# Mutating a nanobody against a VapC family toxin

The target is a type II toxin-antitoxin system VapC family toxin from a Chloroflexota bacterium.

Target sequence: MKRVVLDATGLISWFGPGGGRNRLRTEYEQGLLTVVAHRQLTESVLATLAASGTWERDRLIRVASELDRLDFELHEPPIAEVAGWIARGLTADQARSAALASSMDLSLVTADPDVLSQAGTVAGSS

Starting nanobody, numbered sequentially along the chain: QVQLQESGGGLVQAGGSLRLSCAASGNIPALDYMGWYRQAPGKEREFVAAIRRNRITSYADSVKGRFTISRDNAKNTVYLQMNSLKPEDTAVYYCASFFGLYWGQGTQVTVSS

Predicted starting complex, target first:
């Protein structure tokens, strides 16, 4: 069973046009891989969507309900590794996902060019 | 709201070049991440390239070295310079913003052998 870490930006594309045709989402729904994430992923997705200024409250609540139904493997990354990634210029949320990927020896799937640039040893594009 | 308008698609011979443009308007935070995706007939939509307002870029492996993404922040416009085009690059190219949450209507690129 394949296991990948998914960050908030990688998950956001599941909620846009054609999100049901996302390759990673399809593999997850078919039981071909397990998604690993940090425990604050839902909050991070909602905060990111709200920051776009284009999502109304009811829509965010519906997304939150869908996120609660996902069966992701949730972990807390080692704080020392999170601190290391923050020192390299990642935000706290980005650093949690990178630290989870590095500490568990898993690939990080992300849509964030900053993460791809600064954490390229563990990150790949979705 | 976010509005995205692609242009620059067309028919070109293999080995040729095209430059796509995407004019964007709307909420500035949603325009920080902008990128290009493409969809060939009968295939899933795939990532091509992305760029942030600070000009950090990312590319799909299939286009690295051939495609260059750039942006003009004053005009809120993103460009995709496509060189050394191959028939497998034939697709509808979509401009996207905010990590793929918003999409334009697409522009057709056809590469003939």
């Amino acid at each position: 069973m394949k296991r990948v870490v998914l960050d908030a930006t990688g998950l956001i594309s599941w909620f846009g046009p054609g999100g049901g045709r996302n390759r990673l989402r399809t593999e997850y729904e078919q039981g071909l891989l397990t998604v690993v994430a940090h425990r604050q992923l839902t909050e991070s997705v909602l905060a990111t969507l709200a920051a776009s200024g284009t999502w109304e409250r009811d829509r965010l609540i519906r997304v939150a309900s869908e996120l609660d139904r996902l069966d992701f493997e949730l972990h807390e990354p080692p704080i020392a590794e999170v601190a290391g990634w923050i020192a390299r210029g990642l935000t706290a949320d980005q650093a949690r996902s990178a630290a989870l990927a590095s500490s568990m020896d898993l690939s990080l799937v992300t849509a964030d060019p900053d993460v791809l640039s600064q954490a390229g040893t563990v990150a790949g594009s979705s | 709201q976010v509005q995205l308008q692609e242009s620059g698609g067309g028919l070109v011979q293999a080995g040729g070049s095209l430059r796509l443009s995407c004019a964007a308007s709307g909420n500035i935070p949603a325009l920080d991440y902008m990128g290009w995706y493409r969809q060939a007939p009968g295939k899933e939509r795939e990532f091509v390239a992305a760029i942030r307002r600070n000009r950090i870029t990312s590319y799909a492996d299939s286009v690295k070295g051939r495609f260059t993404i750039s942006r003009d922040n004053a005009k809120n416009t993103v460009y995709l310079q496509m060189n050394s085009l191959k028939p497998e690059d034939t697709a509808v190219y979509y401009c996207a913003s905010f990590f793929g949450l918003y999409w334009g209507q697409g522009t057709q690129v056809t590469v003939s052998s």

All structures and outcomes here are predictions from a structural model, unverified by experiment.

## Step 1: Arg52Tyr/Phe98Tyr

Put simply, Arg52Tyr/Phe98Tyr is predicted to make this binder stick to the target less tightly. In the starting design, Arg52 in CDR2 forms salt bridges with target Asp112 and Asp114, while Phe98 in CDR3 rests on target Thr48, Leu49 and Ser52. The variant cannot be placed reliably. Losing the positive charge beside the aspartates is a plausible cause, though either mutation could contribute. The starting design remains the current lead.

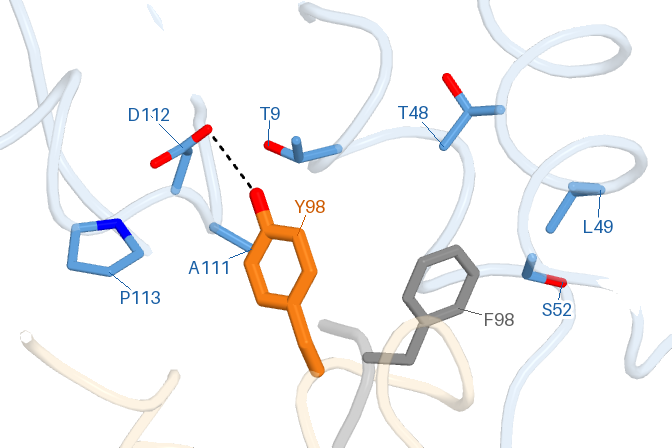
Phe98Tyr near target Thr48, Leu49 and Ser52, with the old side chain gray, the new one orange and target residues blue. In every panel, a dashed line is a polar contact in that particular model; the text counts only contacts that most of the models share.

## Step 2: Tyr33Trp/Ile56Thr

With Tyr33Trp/Ile56Thr, the binder is expected to bind the target more avidly. Trp33 in CDR1 keeps the tyrosine's contact with target Pro113 and adds a hydrogen bond to the backbone of target Ala111, something the indole NH is equipped to do. Thr56 in CDR2 lies against target Pro113 and Asp114, as isoleucine does, but also hydrogen-bonds to the aspartate. Either could explain the gain, and both enter the current lead.

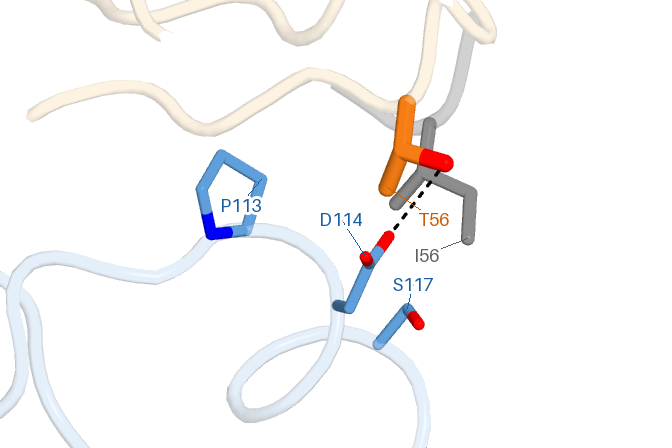
Ile56Thr beside target Pro113, Asp114 and Ser117.

## Step 3: Ser58Gly/Phe99Tyr

Consider Ser58Gly/Phe99Tyr, which greatly improves predicted binding. In CDR2, Ser58 sits against target Pro113, whereas glycine only grazes Pro113 and Leu116. In CDR3, Tyr99 keeps the phenylalanine's contacts with target Thr9, Ile12 and Thr48 but leaves Ala111.

The binder's Trp33 and framework Phe47 now pack against that alanine, and framework Arg45 hydrogen-bonds to the backbone of target Ser13, although Thr56 loses its hydrogen bond. Removing the serine side chain may let the surfaces settle together, but the mutations' effects cannot be separated. Both are carried forward.

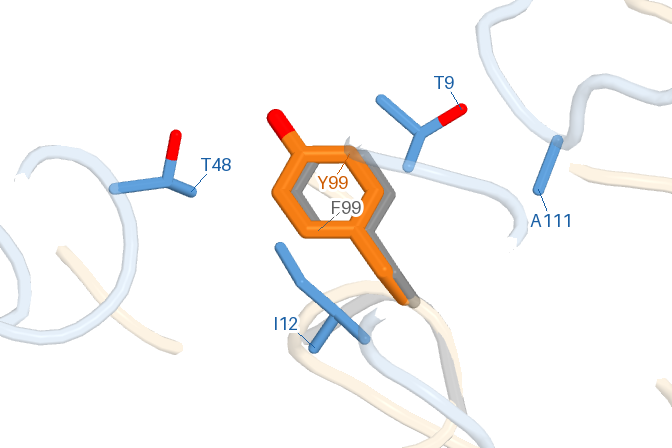
Phe99Tyr among target Thr9, Ile12, Thr48 and Ala111.

## Step 4: Tyr99Lys/Tyr102Lys

Put simply, Tyr99Lys/Tyr102Lys makes the binder stick far less tightly in the model. The current lead has Tyr99 against target Thr9, Ile12 and Thr48, and Tyr102, also in CDR3, hydrogen-bonded to target Thr54 and Trp55. With lysines, no dependable binding arrangement emerges. Flexible, charged chains are probably poor replacements for rings on these uncharged surfaces. Both tyrosines stay.

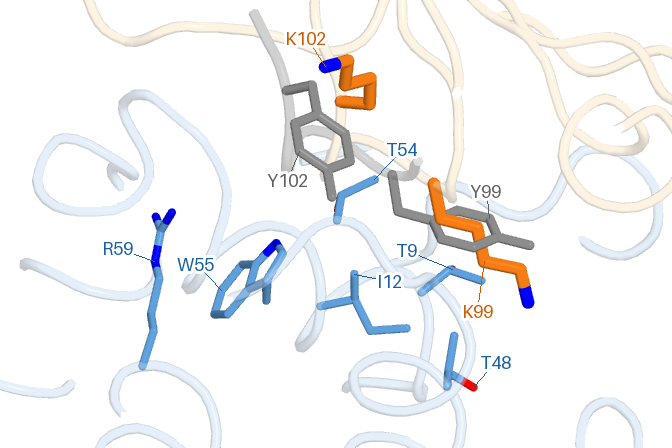
Tyr99Lys/Tyr102Lys with target Thr9, Ile12, Thr48, Thr54 and Trp55.

## Step 5: Phe98Gly

With Phe98Gly, the binder is predicted to bind more avidly. The ring's packing against target Thr48, Leu49 and Ser52 disappears, and glycine merely brushes target Ile12. Tyr102 also loses its hydrogen bond to target Trp55.

In exchange, the binder's Asn27 hydrogen-bonds to the backbone of target Gly53, and backbone-to-backbone hydrogen bonds join binder Ala30 to target Ser52 and binder Tyr99 to target Ser13. The ring may have been holding the loops away from the target, or glycine may give CDR3 useful flexibility. A side chain can therefore make contacts and still be a liability. This variant becomes the current lead.

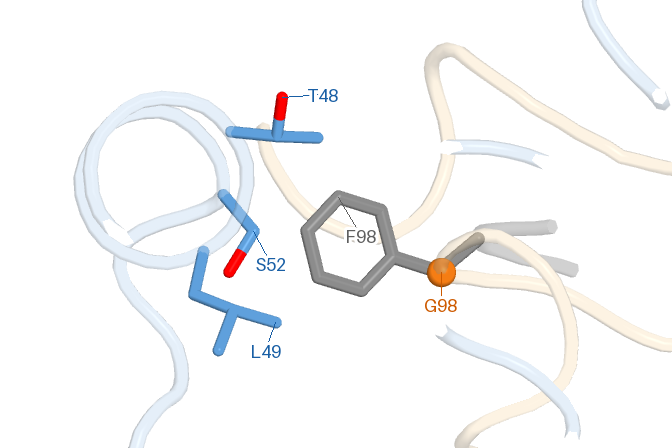
Phe98Gly beside target Thr48, Leu49 and Ser52.

## Step 6: Ala30Pro/Gly58Arg

Consider Ala30Pro/Gly58Arg, which sharply worsens predicted binding. Proline has no backbone NH to donate, and in place of Ala30 in CDR1 it makes no lasting target contact. Arg58 reaches target Pro113 and Ser117 and forms a salt bridge with Asp114, but the binder shifts, and Asn27 and Trp33 lose their hydrogen bonds to the target backbone. The new ion pair apparently cannot repay these losses. Neither mutation is kept.

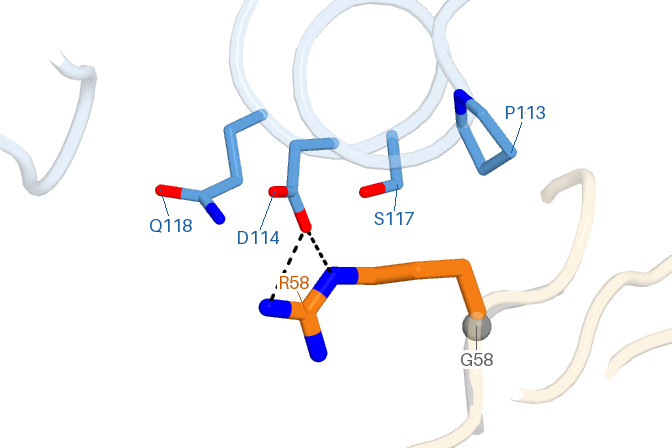
Gly58Arg near target Pro113, Asp114 and Ser117, with the old binder laid onto the new pose.

## Step 7: Pro29Gln/Thr56His

Put simply, Pro29Gln/Thr56His is expected to loosen the binder's grip severely. Pro29 in CDR1 normally rests on target Ser52, and Thr56 on target Pro113 and Asp114. The model finds no convincing placement for the variant. Glutamine may relax a loop that proline stiffens, and histidine may be too bulky for the threonine's site. The current lead stands.

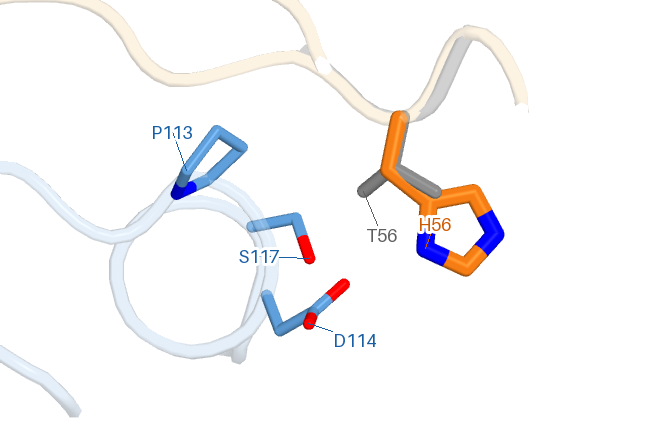
Thr56His near target Pro113 and Asp114, with the variant laid onto the earlier design's pose.

## Step 8: Asn27Asp

With Asn27Asp, the binder is predicted to bind about as well as before. Asn27 in CDR1 hydrogen-bonds to the backbone of target Gly53. Aspartate lacks the amide's donor group and only skims target Ser52, Gly53 and Thr54, which suggests that this bond contributes little. The current lead keeps asparagine.

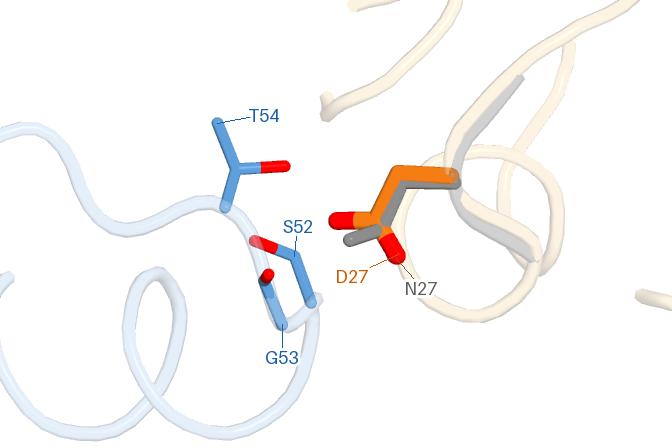
Asn27Asp beside target Ser52, Gly53 and Thr54.

## Step 9: Thr57Tyr/Gly58Asp

Consider Thr57Tyr/Gly58Asp, which greatly weakens computed binding. Position 57 in CDR2 hardly meets the target with either side chain. Asp58 contacts target Leu116 and hydrogen-bonds to target Ser125, and the binder's Asn54 and Thr56 gain hydrogen bonds to target Asp114. However, Trp33 and Phe47 lose their packing on target Ala111, and Phe47 also leaves Leu116. Polar contacts seem to have displaced more valuable hydrophobic ones, and the pair is dropped.

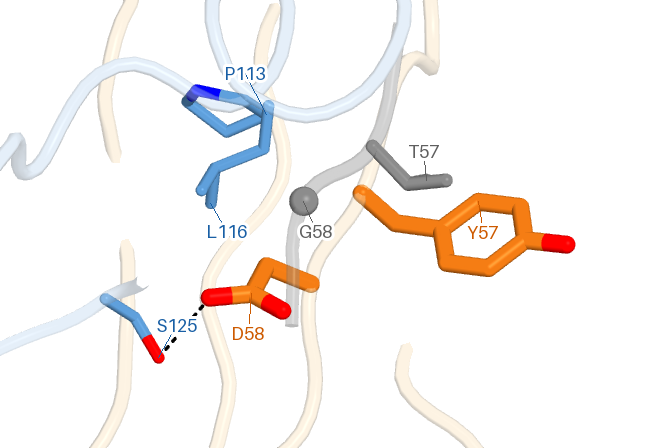
Thr57Tyr/Gly58Asp near target Pro113, Leu116 and Ser125.

## Step 10: Thr56Tyr/Gly100Val

Put simply, Thr56Tyr/Gly100Val is predicted to make the binder stick much less tightly. Thr56 fits against target Pro113 and Asp114, while Gly100 in CDR3 passes lightly over target Ser13, Gly16 and Pro17. The variant's position on the target is uncertain. Both mutations add bulk, and valine also restricts the backbone, so either could spoil the fit. The current lead is unchanged.

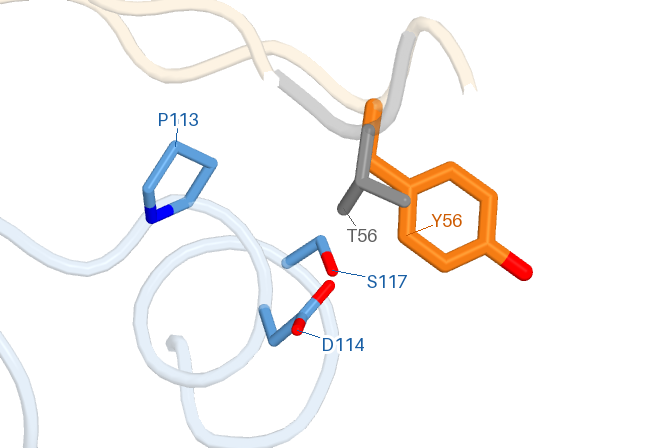
Thr56Tyr beside target Pro113, Asp114 and Ser117.

## Step 11: Ala30Leu

With Ala30Leu, the modelled binder binds far less avidly. Leucine packs against target Ser52, but the backbone hydrogen bond that alanine makes there is gone. Binder Asn27 loses its bond to target Gly53, and more distant packing by Trp33 and Phe47 suffers too. The larger side chain probably props CDR1 away from the target backbone. Alanine stays.

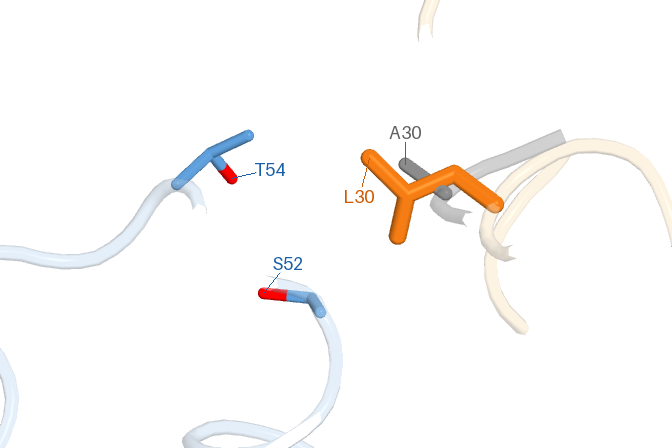
Ala30Leu beside target Ser52 and Thr54.

## Step 12: Pro29His

Consider Pro29His, which markedly worsens predicted binding. Proline lies against target Ser52, whereas the histidine variant yields no trustworthy complex. Together with the glutamine variant in step 7, this suggests that proline's compact, rigid ring helps position CDR1, including the neighboring Ala30. Proline is retained.

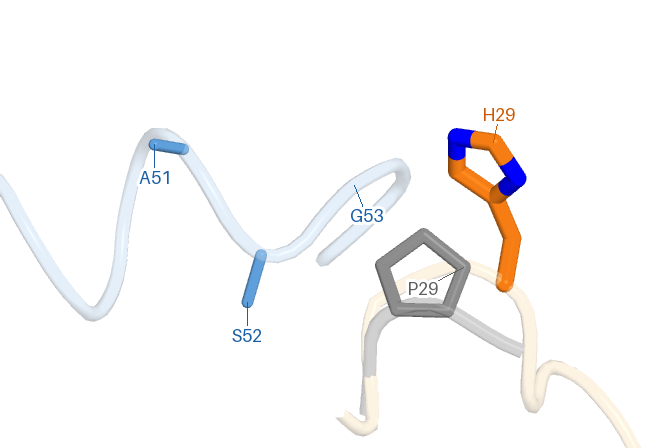
Pro29His near target Ala51, Ser52 and Gly53.

## Step 13: Gly58Ala/Leu101Ile

Put simply, Gly58Ala/Leu101Ile is computed to make the binder hold on far less tightly. Leu101 in CDR3 fills a hydrophobic patch of target Ile12, Phe15, Leu49 and Trp55. Isoleucine keeps Ile12 and Trp55 but trades the others for Gly16. Ala58 presses on target Pro113, and the binder shifts, separating Trp33 from target Ala111 and Pro29 from target Ser52. This step alone cannot assign the cause, and neither mutation is adopted.

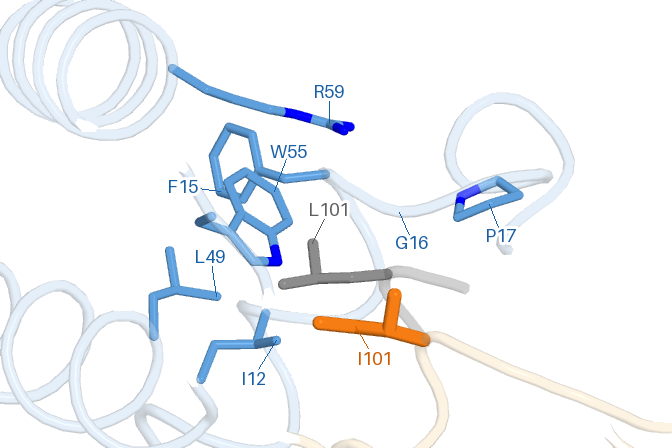
Leu101Ile among target Ile12, Phe15, Gly16, Leu49 and Trp55.

## Step 14: Thr56Phe

With Thr56Phe, the binder is expected to bind less avidly. Threonine touches both target Pro113 and Asp114, while phenylalanine touches only the aspartate, a poor partner for a nonpolar ring. The histidine and tyrosine variants also fare badly, albeit alongside other mutations, so this site appears to prefer a compact side chain. Threonine stays.

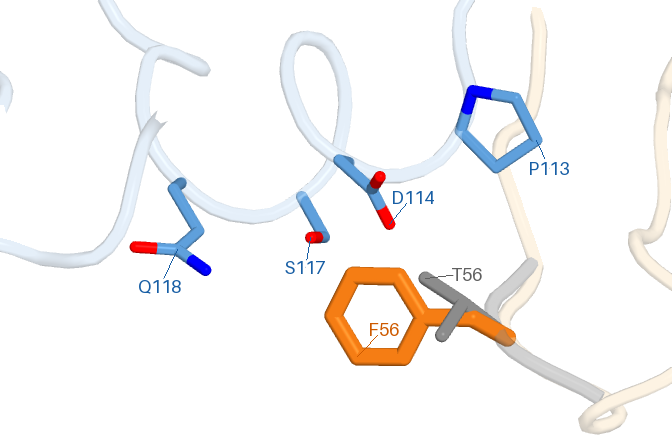
Thr56Phe beside target Pro113 and Asp114.

## Step 15: Tyr59Pro/Tyr102Gly

Consider Tyr59Pro/Tyr102Gly, which severely impairs predicted binding. Tyr59 in CDR2 scarcely reaches target Leu116, but Tyr102 packs against target Thr54 and hydrogen-bonds to both its side chain and its backbone. The variant has no well-defined bound position. Glycine removes the ring and hydroxyl suited to that threonine, while proline may distort the binder's own backbone. The current lead is kept.

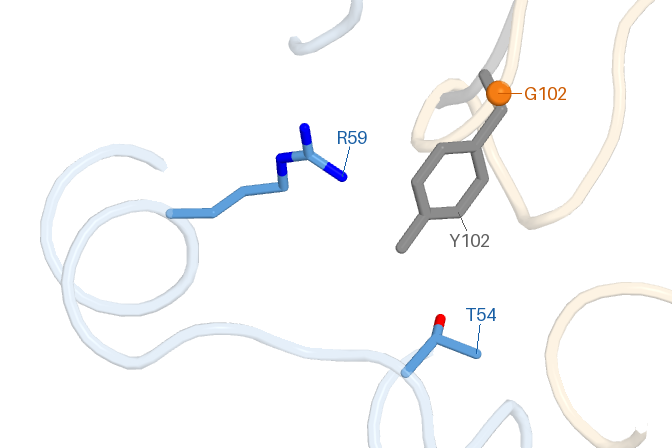
Tyr102Gly near target Thr54 and Arg59, with the variant laid onto the earlier design's pose.

## Step 16: Leu101Ile

Put simply, Leu101Ile leaves the binder's predicted grip about the same. Isoleucine keeps target Ile12, Phe15 and Leu49 and exchanges Trp55 for Thr54 and Arg59, while binder Pro29 loses its contact with target Ser52. The patch seems to accept either hydrophobic isomer. The loss in step 13 therefore points to Gly58Ala, alone or in combination with isoleucine. The current lead keeps leucine.

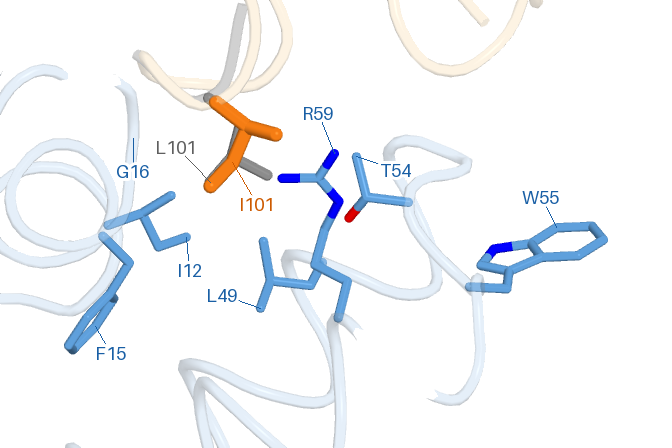
Leu101Ile among target Ile12, Phe15, Leu49, Thr54, Trp55 and Arg59.

## Step 17: Ala30Leu/Tyr99Phe

With Ala30Leu/Tyr99Phe, the binder is predicted to bind less avidly. Leu30 contacts target Ser52 and Thr54, again without alanine's backbone hydrogen bond. Phe99 preserves the packing on target Thr9, Ile12 and Thr48 but loses the backbone bond to Ser13. The decline is milder than with Ala30Leu alone, which the contacts do not clearly explain, so it gives no evidence that the tyrosine hydroxyl is essential. Neither mutation is carried forward.

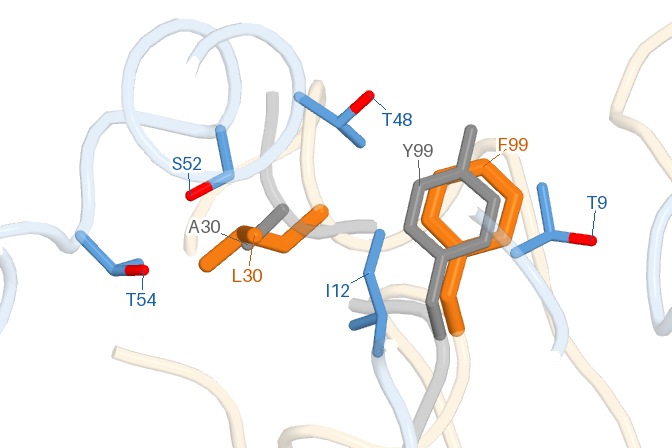
Ala30Leu/Tyr99Phe with target Thr9, Ile12, Thr48, Ser52 and Thr54.

## Step 18: Ala30Leu/Gly58Glu

Consider Ala30Leu/Gly58Glu, which greatly reduces predicted binding. It enlarges both Ala30, whose backbone bonds to target Ser52, and Gly58, which lies close to target Pro113 and Leu116. The model cannot settle on a complex. Leucine is already costly by itself, so glutamate's share is unknown. The current lead stands.

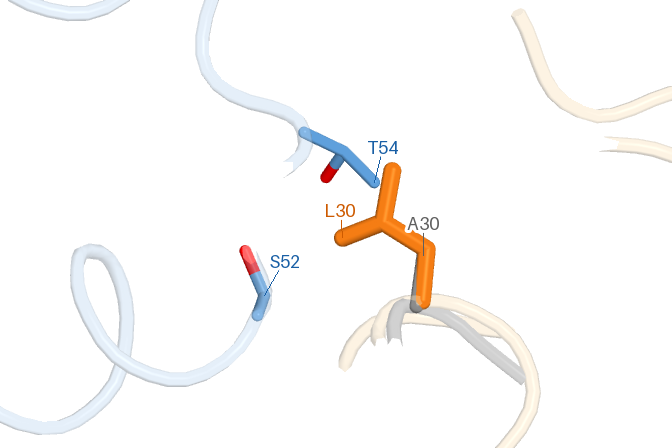
Ala30Leu near target Ser52 and Thr54, with the variant laid onto the earlier design's pose.

## The final design: Tyr33Trp/Ile56Thr/Ser58Gly/Phe98Gly/Phe99Tyr

The best design overall comes from step 5. It is predicted to bind far better than the starting nanobody, and its interface is modelled with confidence.

Final sequence: QVQLQESGGGLVQAGGSLRLSCAASGNIPALDWMGWYRQAPGKEREFVAAIRRNRTTGYADSVKGRFTISRDNAKNTVYLQMNSLKPEDTAVYYCASGYGLYWGQGTQVTVSS

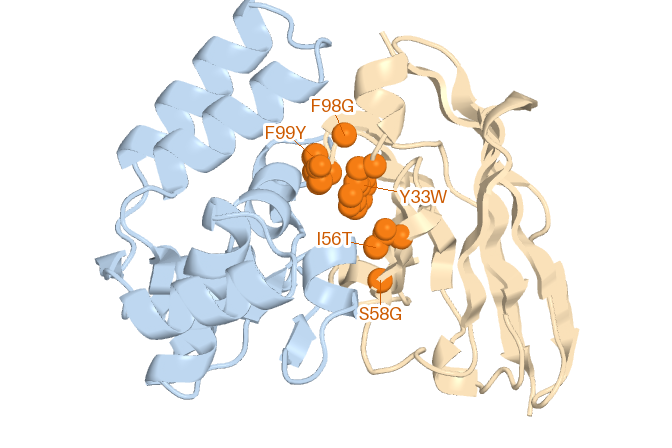
The whole final complex, with the target pale blue, the binder pale orange and the side chains that differ from the start as orange spheres.

## What this target wants from a binder

Around target Ala111 to Asp114, the predictions favor tryptophan at binder position 33 for packing and a backbone hydrogen bond, arginine at 52 to pair with the aspartates, and a compact residue such as threonine at 56. Framework Phe47 covers target Ala111 and Leu116, while Glu44, Arg45 and Trp103 extend the interface toward target Pro17 and Arg21.

In CDR3, they favor an aromatic ring at 99 against target Thr9, Ile12 and Thr48, leucine or isoleucine at 101 in the hydrophobic patch, and tyrosine at 102 beside target Thr54. In CDR1, Pro29 and Ala30 suit a close approach to target Ser52, while position 27 accepts asparagine or aspartate.

They also favor leaving room, with glycine at 58 and 98. The changes to avoid are bulk at 30 or 56, replacement of Pro29, lysines in place of the CDR3 tyrosines, and probably any side chain at 58, although several of these were tried only in pairs. On this target, the model tends to reward close backbone contact and intact hydrophobic packing over added side-chain contacts.